Q: The target is a DUF2283 domain-containing protein from Bacillota: MKFRYDPDADALYIRFNESSICETEEISQGVLLDIDEEGKLVGLEILNASKKLGKPPLTVEVELSKAATI

The starting binder is an antibody Fv: VH: QVQLVQSGAEVKKPGSSVKVSCKASGGFEYTDAFHWVRQAPGQGLEWMGIIYVHNGRAYYNQRFKGRVTITADESTSTAYMELSSLRSEDTAVYYCARAHIVRAAFGPLDVWGQGTLVTVSS VL: DIVMTQTPLSLSVTPGQPASISCRSSQSLLDSFGFTLLHWYLQKPGQSPQLLIYEASNRASGVPDRFSGSGSGTDFTLKISRVEAEDVGVYYCMQSFQILLTFGQGTKLEIK

Here is the predicted structure of the unmutated complex.
Amino acid sequence: MKFRYDPDADALYIRFNESSICETEEISQGVLLDIDEEGKLVGLEILNASKKLGKPPLTVEVELSKAATI
Amino acid sequence: QVQLVQSGAEVKKPGSSVKVSCKASGGFEYTDAFHWVRQAPGQGLEWMGIIYVHNGRAYYNQRFKGRVTITADESTSTAYMELSSLRSEDTAVYYCARAHIVRAAFGPLDVWGQGTLVTVSS
Amino acid sequence: DIVMTQTPLSLSVTPGQPASISCRSSQSLLDSFGFTLLHWYLQKPGQSPQLLIYEASNRASGVPDRFSGSGSGTDFTLKISRVEAEDVGVYYCMQSFQILLTFGQGTKLEIK
């Protein structure tokens, strides 16, 4: 999973996998889904990201909900 | 399907200002960005700056910073470029061009206006 | 600044013959997601530029398949398999890897 934030455009892109993008759909203003030919999510585009997500610093924390082994 | 229609040719004296308009006939889209590119007679293409529709922010080629102001009016779907302190070397055709923000980057300049000739002469 | 260098600066081609135009960038145009941010434009006499090829190899809508783009990294090529009279004009490569967009010098294509 890769993130790119462009501070000039105030745009965030999240790429979930390396699949080819078949279609892009705007699901709400400034929120776009990139979808492969099988209908699977490939990427998420967020415009005006600082307003939608809050101001920097942006941090990503990944928590495994399983209590077993890590 | 969007067309960019620019204002007409202008003749200006050195030291004055010019403001060129660029109307998007299909309206603005949230992902739109409008670029300004100029071409002096017999010369190549020179990027001047950009404005993003979704936040109204503009960025300029440092070569023109201080003389160029780029704005947009969402109510009329019109972008503007104003160049001040005109010199004879500013004689050029001025183009507006649309790109979409794609993957937090720029797409190509996929739609261009017809161009506006600005002639600066004494 | 990313410098874009085109060769040749002019071409004179017999109709029906192929043409090839090279563009070199001063740094890689391959982004971290694997997209190549290099585009080709044609400016016909008396007209504004029009998009031909985007992201190195994708034809824009309505562009004939005799136009093809290739390359990656810093070296790019536009090919016309069979030149037609309507193909005359100036061809530009452009990078969108940085916000400061830069163009090649242009390649003028003429019919012999």

Where do they meet?

A: Mostly on the target's strands, which carry Lys2, Arg4, Asp6, Tyr13, Arg15, Leu32, Glu45 and Leu47, and on its loop from Pro7 to Ala9. Binder residues take H: or L: for the heavy or light chain, target residues have no prefix, and numbering is sequential along each chain. None of these binders has been made or assayed, so all structures and outcomes are predictions.

Q: H:Arg57 in CDR-H2 only grazes Pro7 and Asp8. How does H:R57A affect recognition of the target?

A: Predicted recognition is essentially the same. Alanine makes no lasting contact, so the arginine probably contributes little. The starting design remains the reference, the best so far, on which each mutant is built and against which it is judged.

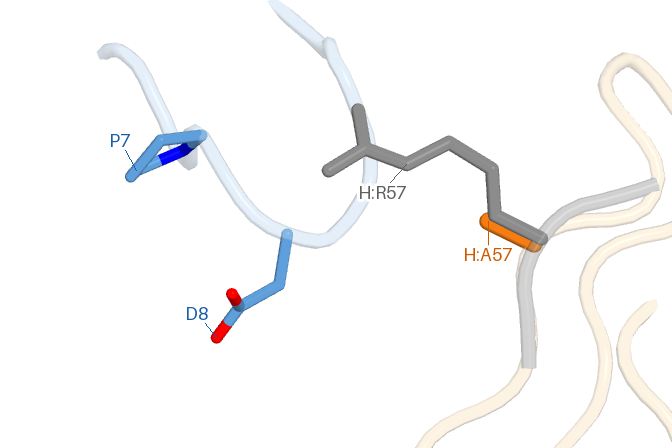
H:R57A beside Pro7 and Asp8, with the old side chain in gray, the new one in orange and target residues in blue. In every panel, a dashed line is a polar contact in that particular model; the text counts only contacts that most of the models share.

Q: L:Phe35 in CDR-L1 rests against Arg15. Does L:F35Y strengthen binding?

A: Yes, it strengthens predicted binding, and this mutant becomes the reference. Tyrosine hydrogen-bonds to Arg15, which suggests that the added hydroxyl gives the charged side chain a polar partner that phenylalanine cannot offer.

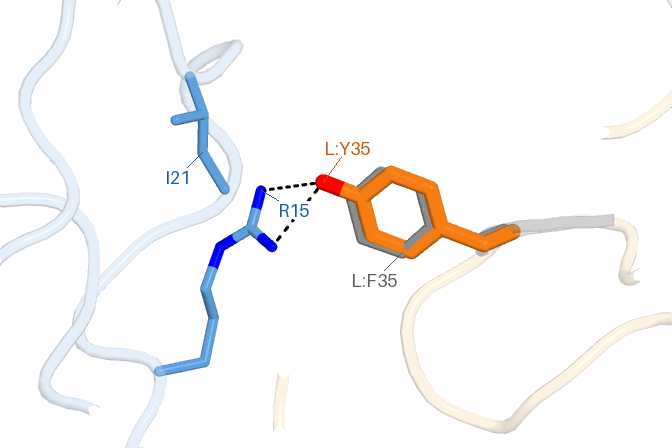
L:F35Y with target Arg15 and Ile21.

Q: H:Arg103 in CDR-H3 lies against Tyr13, and its backbone hydrogen-bonds to Arg4 and Glu45. Can H:R103N out-bind the reference?

A: No, it is predicted to fall short. The mutant cannot be placed reliably on the target, so its contacts are unknown. Asparagine may be too short to cover the Tyr13 ring as arginine does.

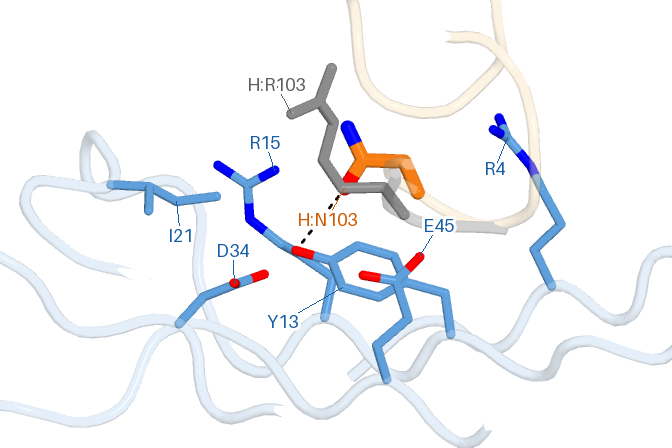
H:R103N among target residues including Arg4, Tyr13 and Glu45.

Q: If H:R103S replaced that same arginine on Tyr13, would it be worth keeping?

A: No, computed binding declines, again without a dependable bound structure. Serine and asparagine both retain the backbone groups, so the two results suggest that arginine's length or charge matters too.

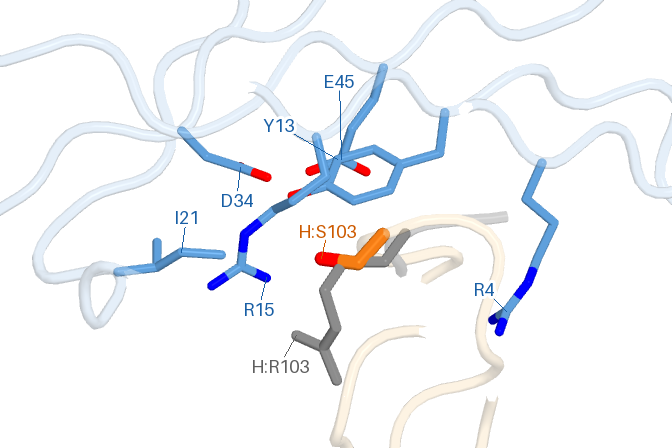
H:R103S with nearby target residues including Arg4, Tyr13 and Glu45.

Q: Next door, H:Ala104 nestles against Arg4, Ala11, Leu12 and Tyr13. What does H:A104G do to recognition?

A: Recognition is predicted to suffer. Glycine only brushes Asp6, Ala11, Tyr13 and Glu45. Removing the methyl group probably leaves a small space unfilled, and it may also loosen the loop.

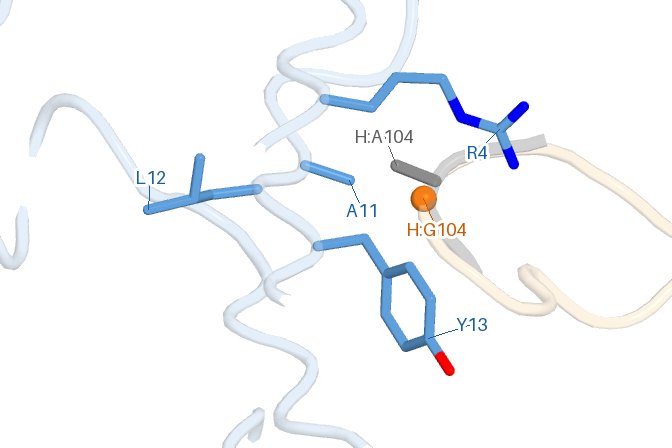
H:A104G with target Arg4, Ala11, Leu12 and Tyr13.

Q: L:Tyr35 now hydrogen-bonds to Arg15. Does L:Y35L strengthen binding?

A: No, modelled binding gets weaker. Leucine holds no consistent contact, and H:Ala104 loses its packing against Arg4. An aromatic ring seems to supply the reach to Arg15, and tyrosine's hydroxyl the bond, whereas leucine offers neither.

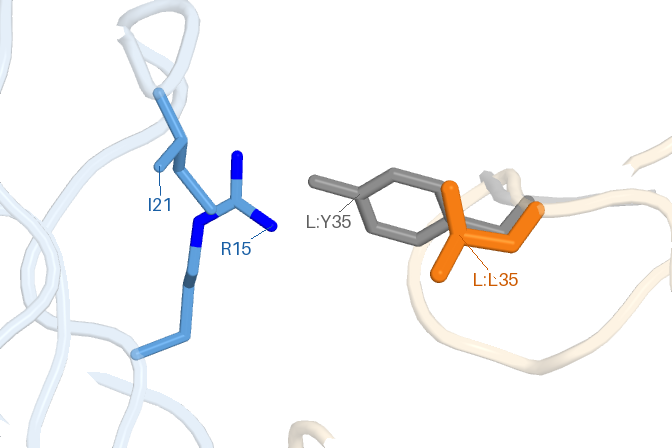
L:Y35L beside target Arg15 and Ile21.

Q: H:His54 in CDR-H2 hydrogen-bonds to the backbone of Ala9 and leans on Leu47 and Asn48. Can H:H54V bind better than the reference?

A: No, it falls short in the predictions, which leave its placement uncertain. Valine's side chain cannot form a hydrogen bond, so a likely cost is the link to Ala9, along with the flat packing surface of the histidine ring.

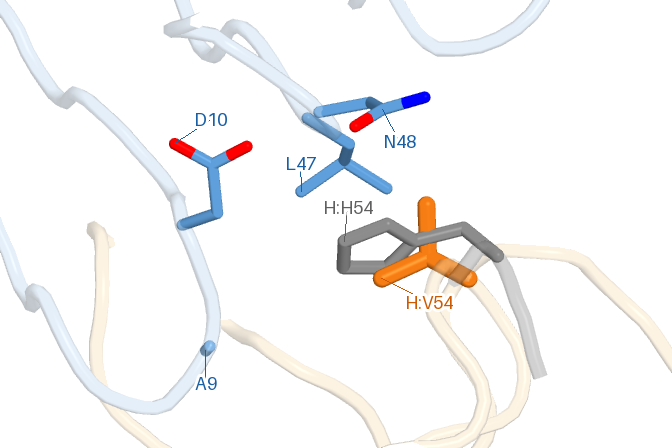
H:H54V with target Ala9, Asp10, Leu47 and Asn48.

Q: H:Thr31 in CDR-H1 sits against Leu32 and Leu47. Would H:T31Y be worth adopting?

A: Not especially; predicted binding barely changes, and threonine stays. Tyrosine keeps Leu32 but trades Leu47 for Glu26. The H:Ala104 backbone gains a hydrogen bond to Glu45, while H:Glu29 comes close to the similarly charged Glu26, so gains and costs may cancel.

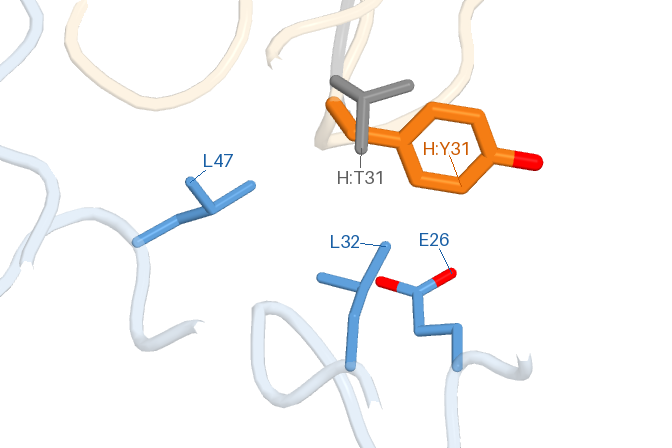
H:T31Y with target Glu26, Leu32 and Leu47.

Q: H:Phe106 in CDR-H3 has no stable contact with the target. I wonder how H:F106Y affects recognition.

A: Predicted recognition improves, and the mutation joins L:F35Y in the reference. Tyrosine hydrogen-bonds to Asp6 and packs against Asp6 and Ala9. H:Ile101 also reaches Ala9, although L:Ile99 loses its packing against Asp8. The hydroxyl probably anchors an otherwise idle ring to the Asp6 carboxylate.

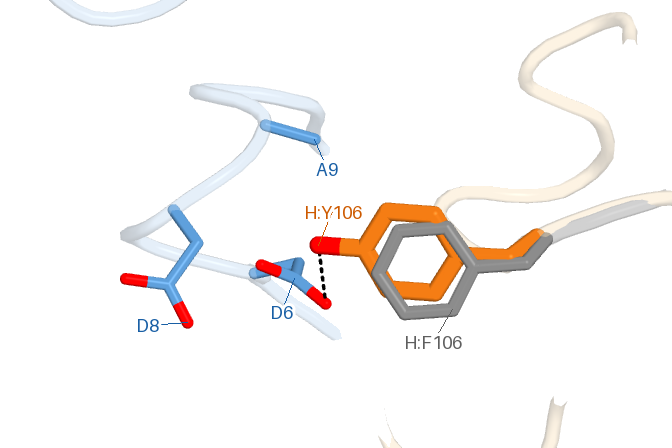
H:F106Y with target Asp6, Asp8 and Ala9.

Q: L:Phe33 in CDR-L1 contacts Lys2, Arg4, Tyr13 and Arg15. Does L:F33D make binding stronger?

A: No, predicted binding gets far weaker, and no trustworthy arrangement of the complex emerges. Although aspartate complements the surrounding positive charges, this patch probably needs a broad nonpolar face against Tyr13 and the long stems of lysine and arginine.

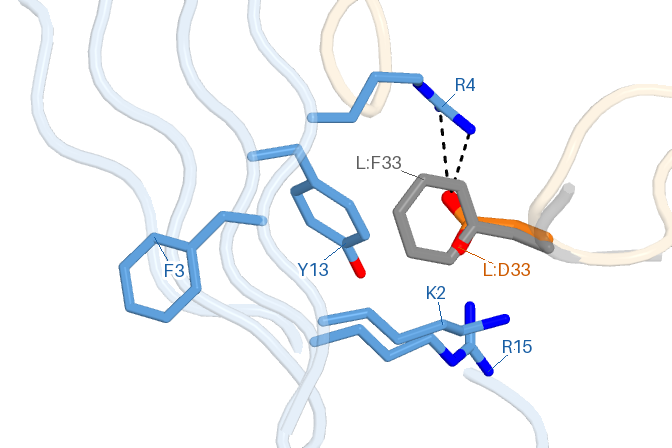
L:F33D among target Lys2, Phe3, Arg4, Tyr13 and Arg15.

Q: Can L:F33K, with the opposite charge in place of that ring, out-bind the reference?

A: No, it is predicted to fall far short, also with no reliable placement. Lysine may be repelled by its basic neighbours, but since both charges fare badly, loss of the ring is the simpler explanation.

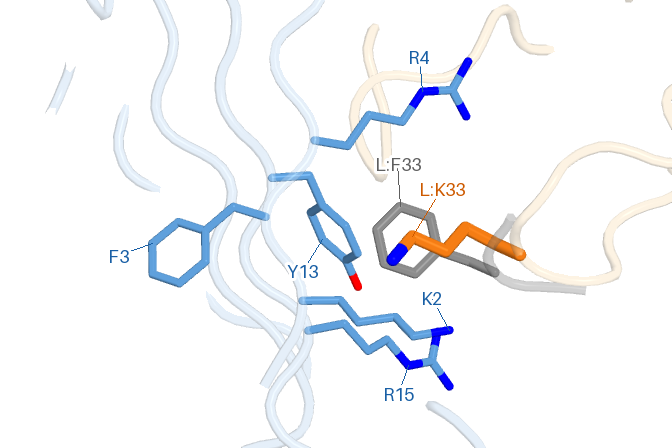
L:F33K among target Lys2, Phe3, Arg4, Tyr13 and Arg15.

Q: H:Val102 in CDR-H3 makes only glancing contact with Glu45. If H:V102T were adopted, would it be worth keeping?

A: No, modelled binding declines. Threonine touches Glu45 just as lightly, but H:Ile101 and H:Tyr106 both lose their packing against Ala9. H:Arg103 moves away from the like charge of Arg15, evidently without compensating. Valine may help shape the loop in a way that the similarly sized but polar threonine does not.

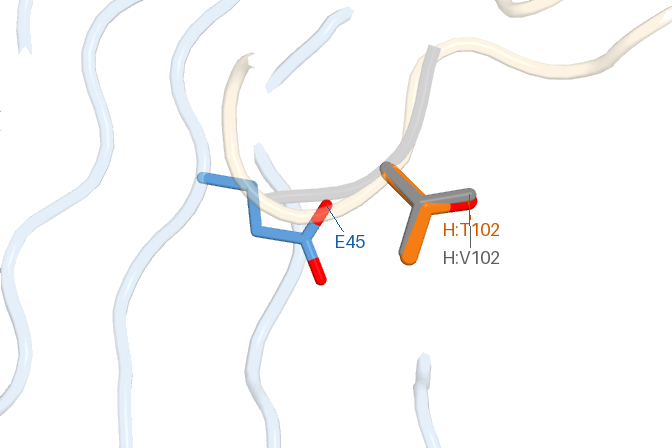
H:V102T beside target Glu45.

Q: H:Ala104 still fits against Arg4, Ala11, Leu12 and Tyr13. What effect does H:A104W have on recognition?

A: Predicted recognition suffers greatly. Tryptophan merely skims Arg4, the H:Arg103 backbone loses its bond to Arg4, and H:Ile101 leaves Ala9. Renewed packing of L:Ile99 against Asp8 and the separation of H:Arg103 from Arg15 do not make up for this. The large ring probably cannot fit and displaces the loop.

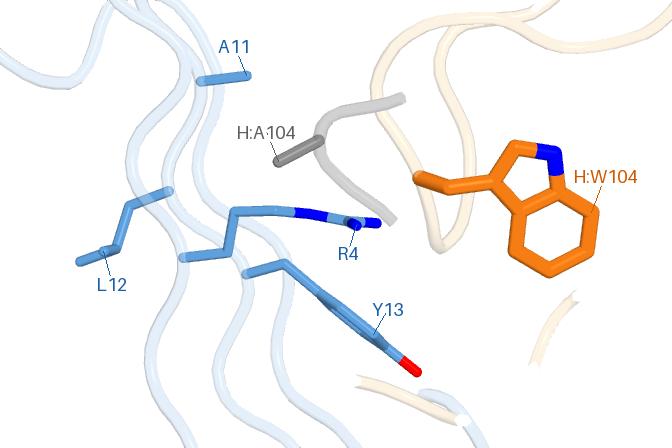
H:A104W with target Arg4, Ala11, Leu12 and Tyr13.

Q: H:Tyr59 in CDR-H2 rests on Asp8 and hydrogen-bonds to its backbone. Does H:Y59K strengthen binding?

A: Yes, computed binding strengthens, and the mutation is carried into the reference. Lysine still lies against Asp8 but replaces the backbone bond with a salt bridge, and H:Arg103 is no longer close to Arg15. Pairing with the charge of this acidic loop is the likely benefit.

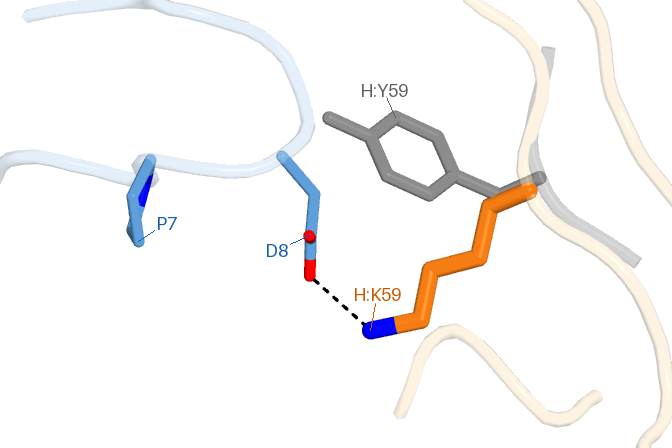
H:Y59K with target Pro7 and Asp8.

Q: H:Tyr52, also in CDR-H2, covers Asp8 and Ala9. Can H:Y52D out-bind the updated reference?

A: No, it is expected to fall short. Aspartate hardly reaches either residue, H:Tyr106 loses its hold on Asp6, and H:Ala104 stops packing against Arg4. New hydrogen bonds form from H:His54 and H:Tyr106 to the target backbone and from L:Ser32 to Arg4. A negative charge near Asp8 may push the interface into this less favorable arrangement.

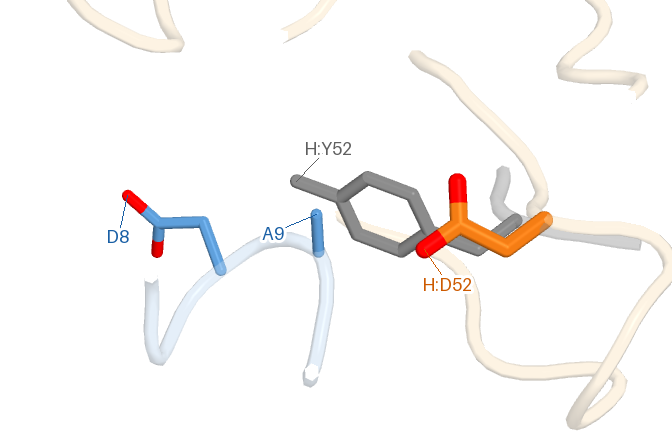
H:Y52D beside target Asp8 and Ala9.

Q: Would H:Y52V, replacing the same ring over Asp8 and Ala9, be worth keeping?

A: Not especially; predicted binding hardly moves, so tyrosine stays. Valine retains Ala9, H:Arg57 and L:Ile99 settle against Asp8, and H:Tyr106 gains a hydrogen bond to the Ala9 backbone. The ring appears dispensable when a nonpolar replacement keeps some packing and neighbours take up the rest.

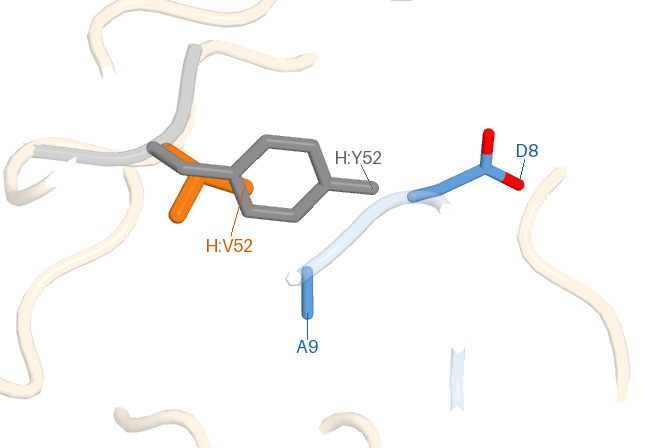
H:Y52V beside target Asp8 and Ala9.

Q: L:Ile99 in CDR-L3 now only brushes Asp8. How does L:I99R affect recognition?

A: Modelled recognition looks essentially the same, and the reference is unchanged. Arginine packs against Asp8 and forms a salt bridge with it, while H:Arg57 bonds to the Asp8 backbone. These contacts do not explain the tie, though Asp8 already pairs with H:Lys59, and a second positive partner may add little.

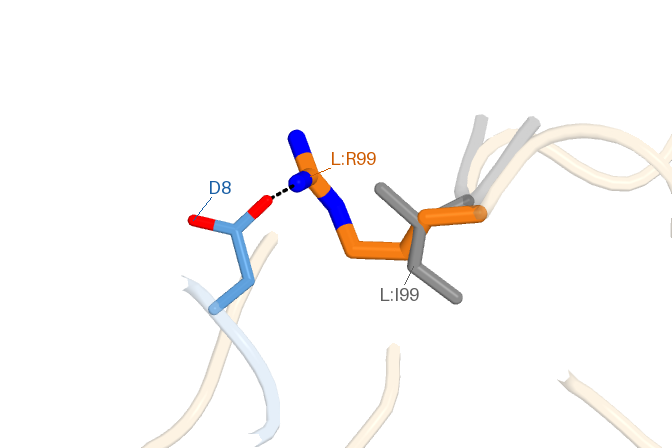
L:I99R beside target Asp8.

Q: Which design comes out best overall?

A: The one carrying L:F35Y/H:F106Y/H:Y59K, which is predicted to bind far better than the start, with moderate confidence in its modelled interface. Its sequence is: VH: QVQLVQSGAEVKKPGSSVKVSCKASGGFEYTDAFHWVRQAPGQGLEWMGIIYVHNGRAKYNQRFKGRVTITADESTSTAYMELSSLRSEDTAVYYCARAHIVRAAYGPLDVWGQGTLVTVSS VL: DIVMTQTPLSLSVTPGQPASISCRSSQSLLDSFGYTLLHWYLQKPGQSPQLLIYEASNRASGVPDRFSGSGSGTDFTLKISRVEAEDVGVYYCMQSFQILLTFGQGTKLEIK

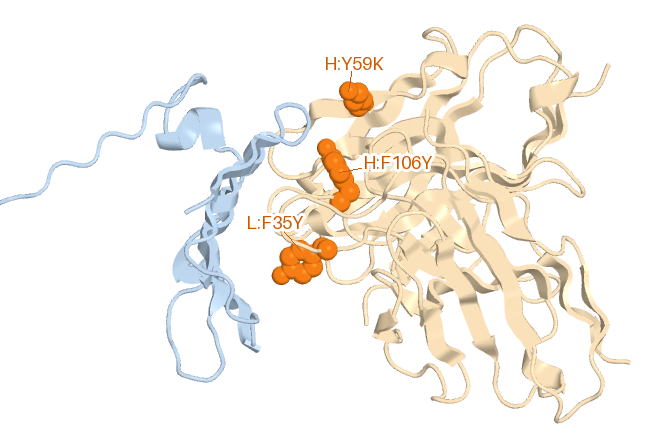
The whole final complex, with the target in pale blue, the binder in pale orange and side chains that differ from the start as orange spheres.

Q: What does this target want from a binder?

A: On the basic strand surface around Tyr13, the predictions favor the aromatic face of L:Phe33, the long side chain of H:Arg103 and the small methyl of H:Ala104. Tyrosine is preferred to phenylalanine where its hydroxyl can reach a charged group, as L:Tyr35 does with Arg15 and H:Tyr106 with Asp6. At the acidic loop, they favor H:Lys59 paired with Asp8, H:His54 bonded to the Ala9 backbone, and an uncharged packing residue such as H:Tyr52 or valine.

H:Tyr30, H:Thr31 and H:Ile101 cover Leu47, while L:Asp31 and L:Ser32 engage Arg4 and Lys2. Of these only H:Thr31 is varied, and it tolerates tyrosine.

The predictions argue against either charge in place of L:Phe33, an acid in place of H:Tyr52, short polar replacements for H:Arg103, and glycine or great bulk at H:Ala104. They also disfavor branched nonpolar replacements for L:Tyr35 or H:His54, and threonine at H:Val102, even though that valine hardly meets the target.